# Fitting a minibinder to a DUF4258 protein

Charged and greasy side chains lie close together at this site on a DUF4258 domain-containing protein from Cupriavidus. Covering a greasy patch releases water favorably, but covering a charge is costly unless it finds a partner. An 87-residue minibinder has to manage both.

All structures and effects on binding here come from computation, not experiment.

Target sequence: MKIVISPAIAKKLVAKHGGIRDVEIRQAFANRVGQILVDDREEHASDPPTHWFCAKTDTGRMLKIVYVRRDDTIFLKTAYEPALPTVAFYRRMCLAGRS

Starting binder: GEEEELEFEDEEEFEEAEEELELTYNLFKKFLRREGGEELFTEEEKEEVRRLWRKVRENKNSFSEEQRRLMREFYRFMVNLYLRVLQ

Predicted complex (target, then binder):
Amino acid sequence: MKIVISPAIAKKLVAKHGGIRDVEIRQAFANRVGQILVDDREEHASDPPTHWFCAKTDTGRMLKIVYVRRDDTIFLKTAYEPALPTVAFYRRMCLAGRS
Amino acid sequence: GEEEELEFEDEEEFEEAEEELELTYNLFKKFLRREGGEELFTEEEKEEVRRLWRKVRENKNSFSEEQRRLMREFYRFMVNLYLRVLQ
């Protein structure tokens, strides 16, 4: 599966979201063990729908990854360190081994 | 120094914080729809989540001190609620 991070998004993430690099985003995709969620908020309906998950980089940095998928290609929309309530929810409900 | 909390210095960070709080509310709703989700929260807690979120939503994009206060109030409530559930 191909992951596309446009130059504009890459530049924004380096500059604004705590300096998140392309390699960290790719590590988060590779290290994902939790569920992928669909963003189905009423005012964010889109075609294709956005998906998100949380995962750690190789250094342990927790990232929230937001993307859309078309065919076998993932297009990154954004990435950032998630707020504490999101982390708590994700740990409780979306990680493997919890029921 | 003060405790590290939800912080936002400019309008872009403010908007990002509002989006994250909206996601938090949406996740709460999704959690309630799953089997066993309703059992983790009292009716009083669920009513309070909805009440606090409504206030944040009604003041969305105002960039005001009142909105900052409402956002922090909702955030703190949700943090405490989810920490209880995590344990």
């Amino acid at each position: 599966m191909k992951i596309v991070i446009s130059p504009a998004i890459a530049k924004k993430l380096v500059a604004k979201h705590g300096g998140i690099r392309d390699v960290e985003i790719r590590q988060a995709f590779a290290n994902r063990v939790g569920q992928i969620l669909v963003d189905d908020r009423e005012e964010h309906a889109s075609d294709p729908p956005t998906h998100w998950f949380c995962a750690k980089t190789d250094t342990g940095r927790m990232l929230k990854i937001v993307y859309v998928r078309r065919d076998d290609t993932i297009f990154l929309k954004t990435a950032y360190e998630p707020a504490l309530p999101t982390v708590a929810f994700y740990r409780r409900m979306c990680l493997a081994g919890r029921s | 120094g003060e405790e590290e909390e939800l912080e936002f210095e400019d309008e872009e960070e403010f908007e990002e914080a509002e989006e994250e709080l909206e996601l938090t509310y949406n996740l709460f709703k999704k959690f309630l729809r799953r089997e066993g989700g309703e059992e983790l929260f009292t009716e009083e807690e669920k009513e309070e989540v909805r009440r606090l979120w409504r206030k944040v939503r009604e003041n969305k994009n105002s960039f005001s001190e009142e909105q900052r206060r409402l956002m922090r109030e909702f955030y703190r409530f949700m943090v405490n609620l989810y920490l209880r559930v995590l344990q």

Every swap is in the binder. Each mutant is built on and compared with the baseline, the best design so far, beginning with the starting binder, which has no reliably modelled position on the target.

## L27R

Is predicted binding diminished in the L27R mutant? Yes, diminished. The swap puts a charge in place of a greasy side chain in the binder's first helix. Neither design docks convincingly, so contacts cannot explain the drop.

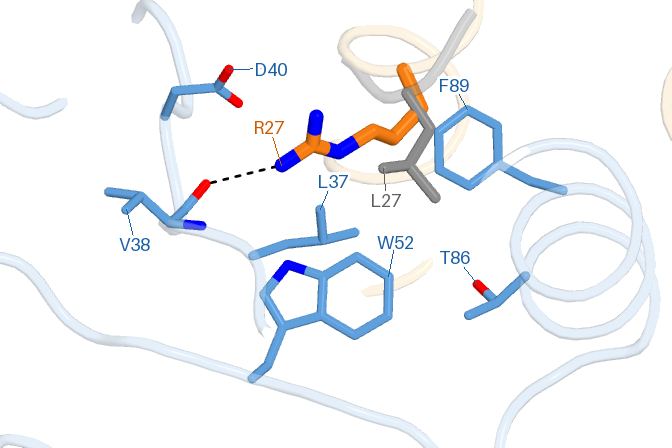
L27R near target W52, T86 and F89, with the old side chain gray, the new one orange and target residues blue. Each close-up shows one of several predicted models, with close polar atoms joined by dashes; the text goes by what most predictions agree on, which may be fewer bonds.

## E7K + L23F + E48N

Does this trio leave predicted binding better or worse? Better, and all three swaps enter the baseline. The binder now settles into a definite position, with F23 in its first helix resting against target W52 and K64. An aromatic ring suits both tryptophan and lysine's hydrocarbon stem. Binder K7 and N48 make no lasting contact, so F23 is the likeliest contributor, though it is not tested alone.

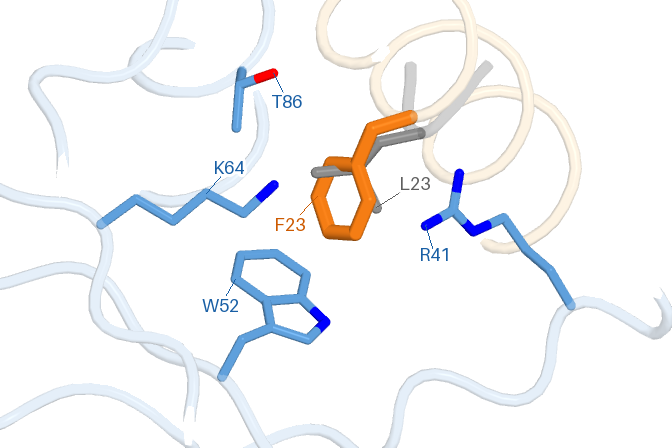
L23F with target R41, W52, K64 and T86.

## F23R + R34I + L86A

Do these swaps weaken or strengthen predicted binding? They weaken it greatly, and the docking becomes uncertain. The binder gives up its ring against target W52 and K64, a hydrogen bond from loop residue R34 to the backbone of target M93, and its third-helix L86 contact with target A88. Any of these losses could matter.

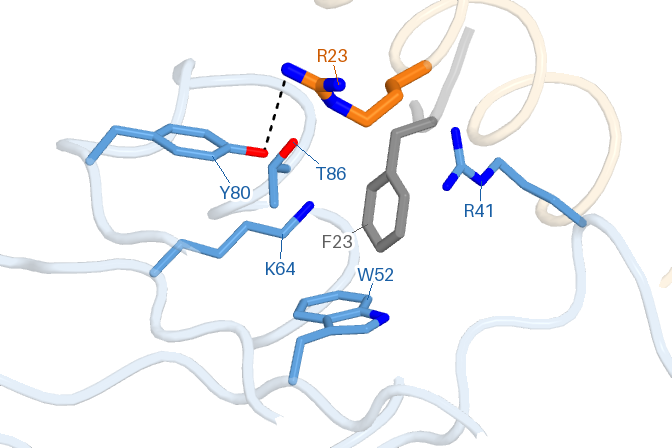
F23R with target R41, W52, K64, Y80 and T86.

## E19Q + E22L + G37S

Is this mutant predicted to bind worse than the baseline? Yes, worse, with no dependable placement. Binder E22 forms a salt bridge with target R41, despite lying near the like-charged target E43, and leucine cannot replace that pairing. Binder E19 only grazes the target and G37 has no stable contact, but their swaps may contribute too.

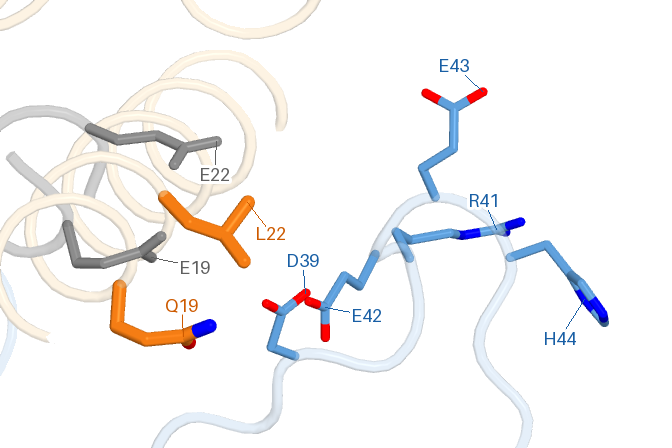
E22L and E19Q with target D39, R41, E42, E43 and H44.

## F23I + Y82G + L86K

In which direction does this set push predicted binding? Sharply downward, leaving no clear docking. The swaps remove the binder's ring against target W52, strip away Y82's contacts with target P85, A88 and F89, and put a charge where L86 meets target A88. Lost nonpolar packing is a plausible shared cause.

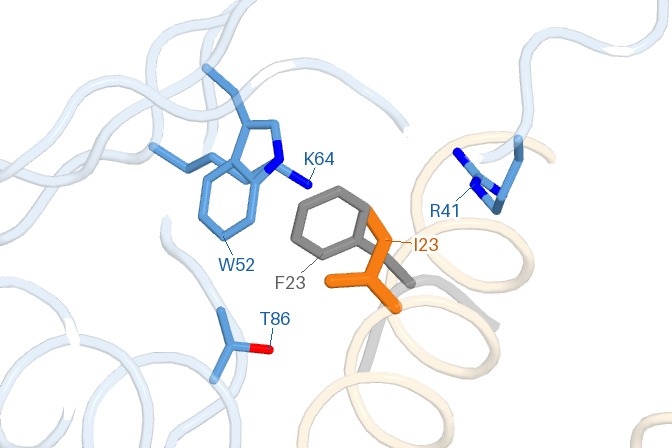
F23I with target R41, W52, K64 and T86.

## E19H

Is predicted binding diminished by E19H? Yes, and the binder's placement becomes unreliable. Binder E19 merely brushes target R41 and H44, so direct contacts explain little. Its negative charge, also removed in E19Q, might help near the arginine.

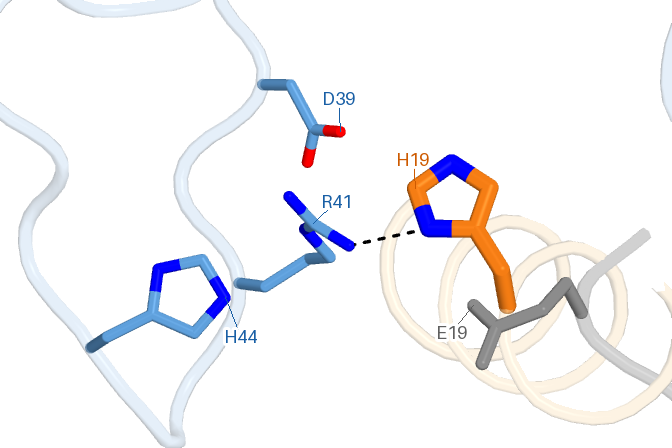
E19H with target D39, R41 and H44.

## E16D + G37E + Y82L

Is binding expected to be better or worse with these swaps? Better, and all three are carried forward. Binder E37 adds a salt bridge from a loop to target R92. The shorter D16 keeps its bridge to target K16 but loses the one to target K12.

Binder L82 covers target P85, A88 and F89 as tyrosine did, while binder M78 and L86 now reach F89 and binder K7 meets target H17. The new charge pair and fuller packing may both help.

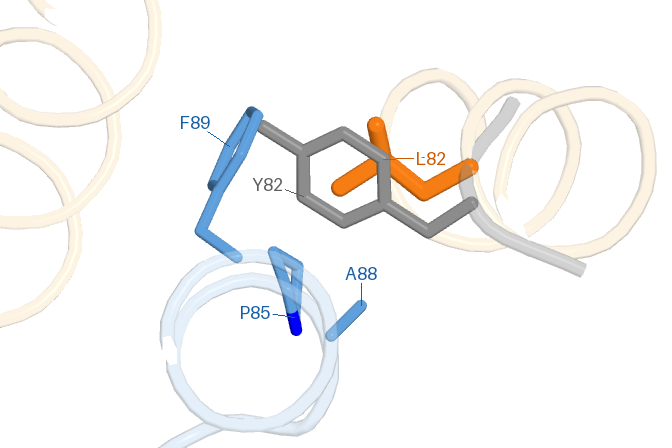
Y82L with target P85, A88 and F89.

## E9Y

Does E9Y weaken or strengthen predicted binding? Neither; it holds about steady, and the baseline stays. Either side chain in this binder loop only skims target H17. Binder K7 loses its contact with H17 at no apparent cost.

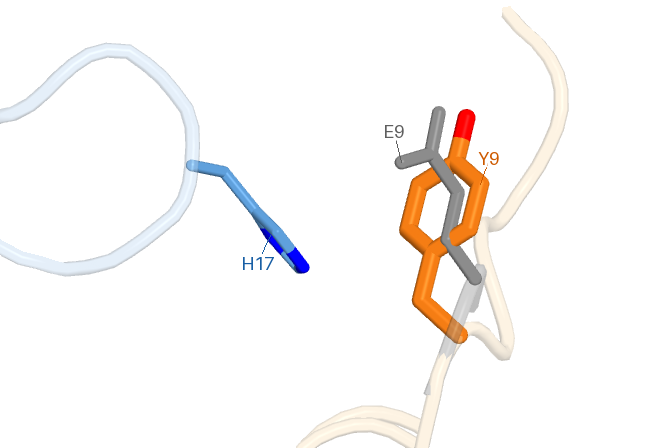
E9Y with target H17.

## E20S + R34M + E37L

Is this mutant worse at binding in the prediction? Yes, far worse, and it lacks a trustworthy placement. Binder E20, in the first helix, forms a salt bridge with target K64, hydrogen-bonds to target Y80, T86 and the A83 backbone, and lies against Y80 and A83. Serine is probably too short for this network. The other swaps alter the binder's contact with target M93 and remove its bridge to target R92, so the cause may be shared.

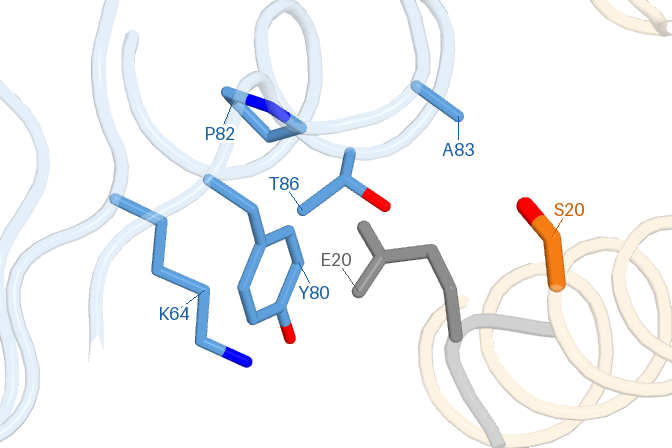
E20S with target K64, Y80, P82, A83 and T86.

## V85I

Which way does V85I move predicted binding? Essentially nowhere, so it is not kept. Binder V85, in the third helix, has no steady contact, whereas I85 makes a backbone hydrogen bond to target R92. However, binder L86 loses its packing on target F89 and R92, and binder K7 leaves target H17. Gains and losses may cancel.

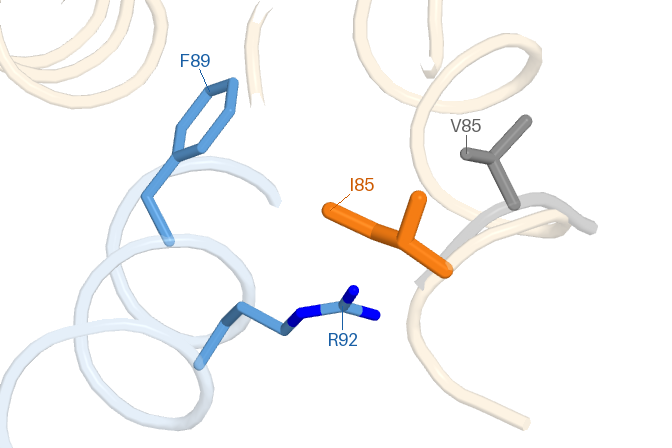
V85I with target F89 and R92.

## E20I + L27R + E37D

Is predicted binding diminished in this mutant? Yes, severely, with no settled docking. Isoleucine cannot make the side-chain hydrogen bonds of binder E20. Arginine brings charge to where binder L27 nestles against target W52, T86 and F89, and the shorter D37 may struggle to reach target R92. These effects cannot be separated here.

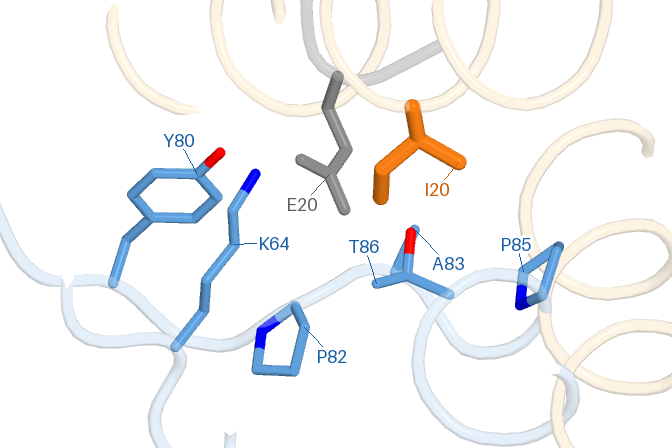
E20I laid onto the earlier design's pose, with target K64, Y80, P82, A83, P85 and T86.

## F23L + L82Y + L86E

Do these swaps leave modelled binding better or worse? Far worse, and the docking is again in doubt. Binder position 23 loses its ring against target W52, K64 and T86, while an acid replaces L86 beside target F89 and R92. Binder Y82 worked in an earlier baseline, which points toward the other two swaps without settling the matter.

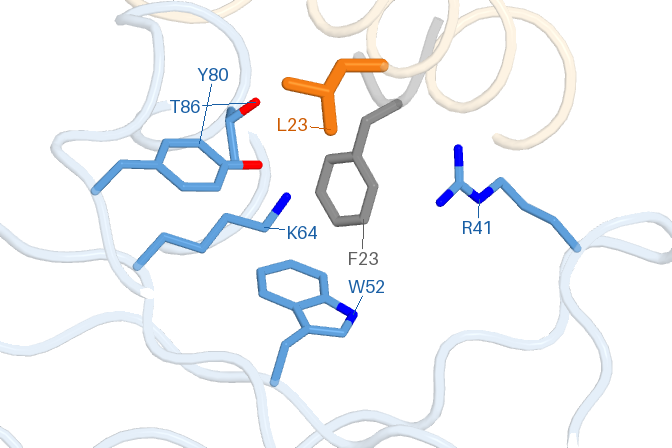
F23L laid onto the earlier design's pose, with target R41, W52, K64, Y80 and T86.

## E20R

Does E20R weaken or strengthen predicted binding? It weakens it. Arginine still rests on target Y80, but glutamate's hydrogen bonds and its salt bridge to target K64 disappear. Binder K7 also leaves target H17, and a new bridge from binder E12 to target K16 does not make up the loss. This single swap suggests that the pocket favors a negatively charged hydrogen-bond acceptor.

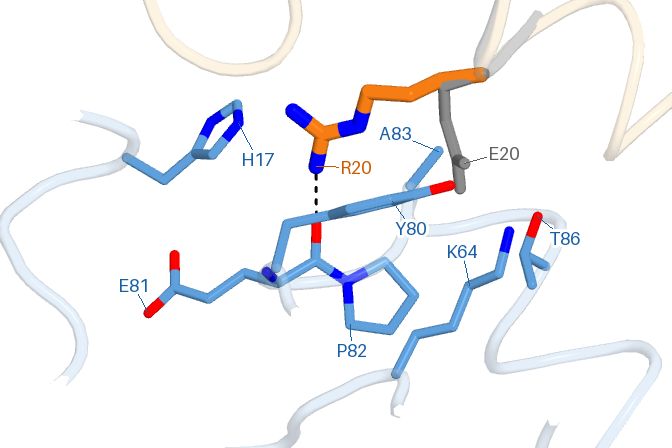
E20R with target H17, K64, Y80, E81, P82, A83 and T86.

## N26Y

Is N26Y predicted to bind worse than the baseline? No, it is far better and becomes the new baseline. Binder N26, in the first helix, hardly reaches target R41. Tyrosine lies against that arginine and hydrogen-bonds to target D40 and the backbones of V38 and D40.

A long ring tipped with a hydroxyl seems well matched to this target loop, offering packing and polar bonds together. The gain comes despite lost contacts from binder K7, T24 and M78 to target H17, T86 and P85, respectively.

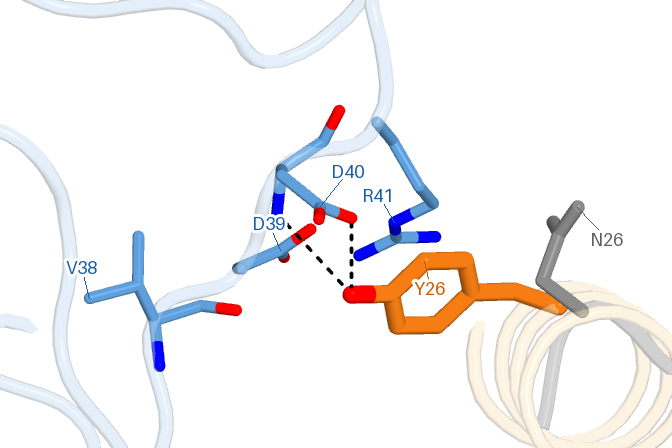
N26Y with target V38, D39, D40 and R41.

## E9Y + E12D + R72K

In which direction do these swaps push predicted binding? Neither way appreciably, so the baseline stands. Binder positions 9 and 72 have no lasting contact before or after. Binder D12 bridges to target K16, which E12 only grazed, while binder E20 loses its bridge to target K64. One charge pair may offset the other.

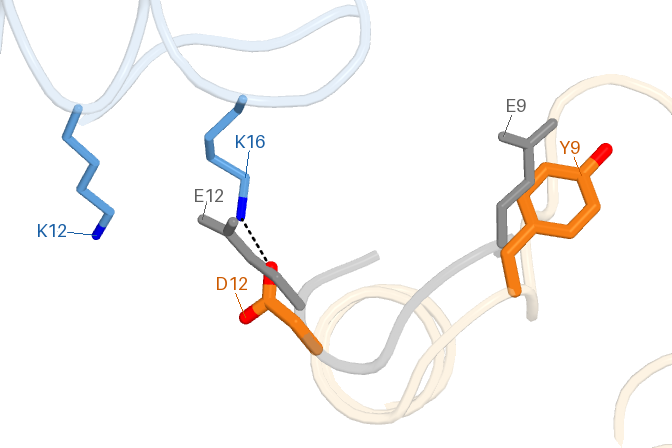
E12D and E9Y with target K12 and K16.

## E9Y

Is predicted binding diminished by E9Y alone on this baseline? No, it is about unchanged, and the swap is left out. Binder E9 has no steady partner and tyrosine only brushes target H17, apparently too lightly to matter.

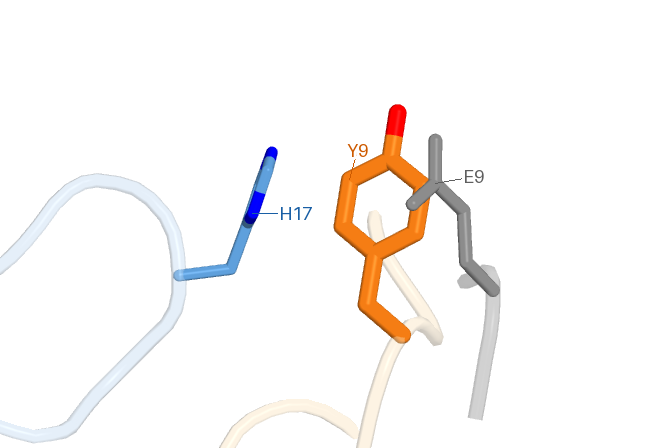
E9Y beside target H17.

## E20P + L86R + Q87L

Is predicted binding better or worse with this combination? Far worse, with no credible docking. Proline removes the polar network of binder E20 and may distort the first helix. Binder R86 puts a positive charge where leucine packed against target F89 and the positive R92. The terminal binder Q87 scarcely meets target A88, so its swap probably matters less.

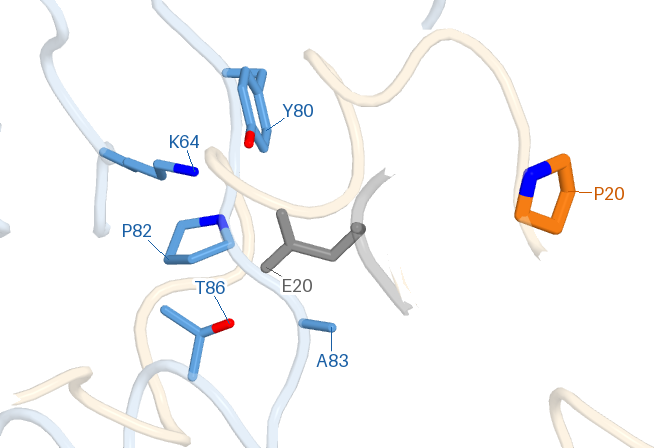
E20P laid onto the earlier design's pose, with target K64, Y80, P82, A83 and T86.

## Y26I + L27E + L40F

Does this set weaken or strengthen predicted binding? It weakens it greatly. Binder I26 still touches target R41 but loses tyrosine's hydrogen bonds. Binder E27 keeps only target F89, giving up W52 and T86, and binder E37 loses its bridge to target R92. Closer packing of binder F40 on R92, and new contacts from binder E19 and E22 around target R41 and H44, do not compensate.

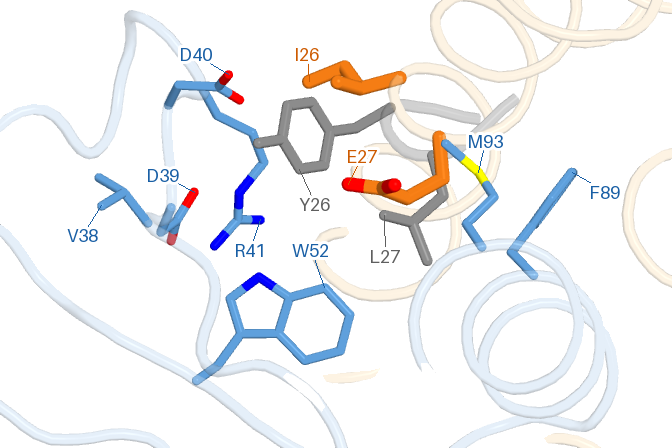
L27E and Y26I with target V38, D39, D40, R41, W52, F89 and M93.

## The resulting binder

The best design carries E7K + E16D + L23F + N26Y + G37E + E48N + Y82L. It has a confidently modelled interface and is predicted to bind far better than the start.

Final sequence: GEEEELKFEDEEEFEDAEEELEFTYYLFKKFLRREGEEELFTEEEKENVRRLWRKVRENKNSFSEEQRRLMREFYRFMVNLLLRVLQ

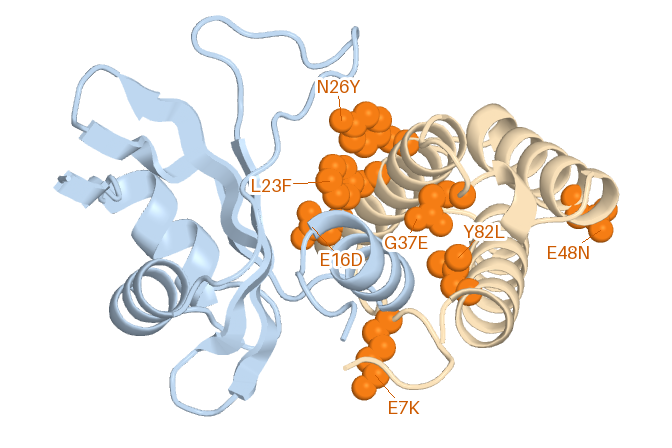
The final complex, with the target pale blue, the binder pale orange and side chains that differ from the start as orange spheres.

## What this target wants

The predictions favor a nonpolar core with well-placed polar groups around it. In the binder's first helix, F23 and L27 cover target W52 and T86. Binder L27, F28 and F31 join M78, L82 and L86 from the third helix around target F89.

Single swaps give the clearest support to two polar anchors: binder Y26, whose ring and hydroxyl engage the target loop from V38 to R41, and binder E20, whose carboxylate sits among target K64, Y80, A83 and T86. Binder D16, K30 and E37 pair with target K16, D40 and R92, respectively, though their individual value is untested.

The predictions argue against charge at binder position 27, arginine at 20 and histidine at 19. Combined swaps also caution against losing the ring at 23 or the leucine at 86, and the swaps tried at 9 and 85 bring no predicted gain.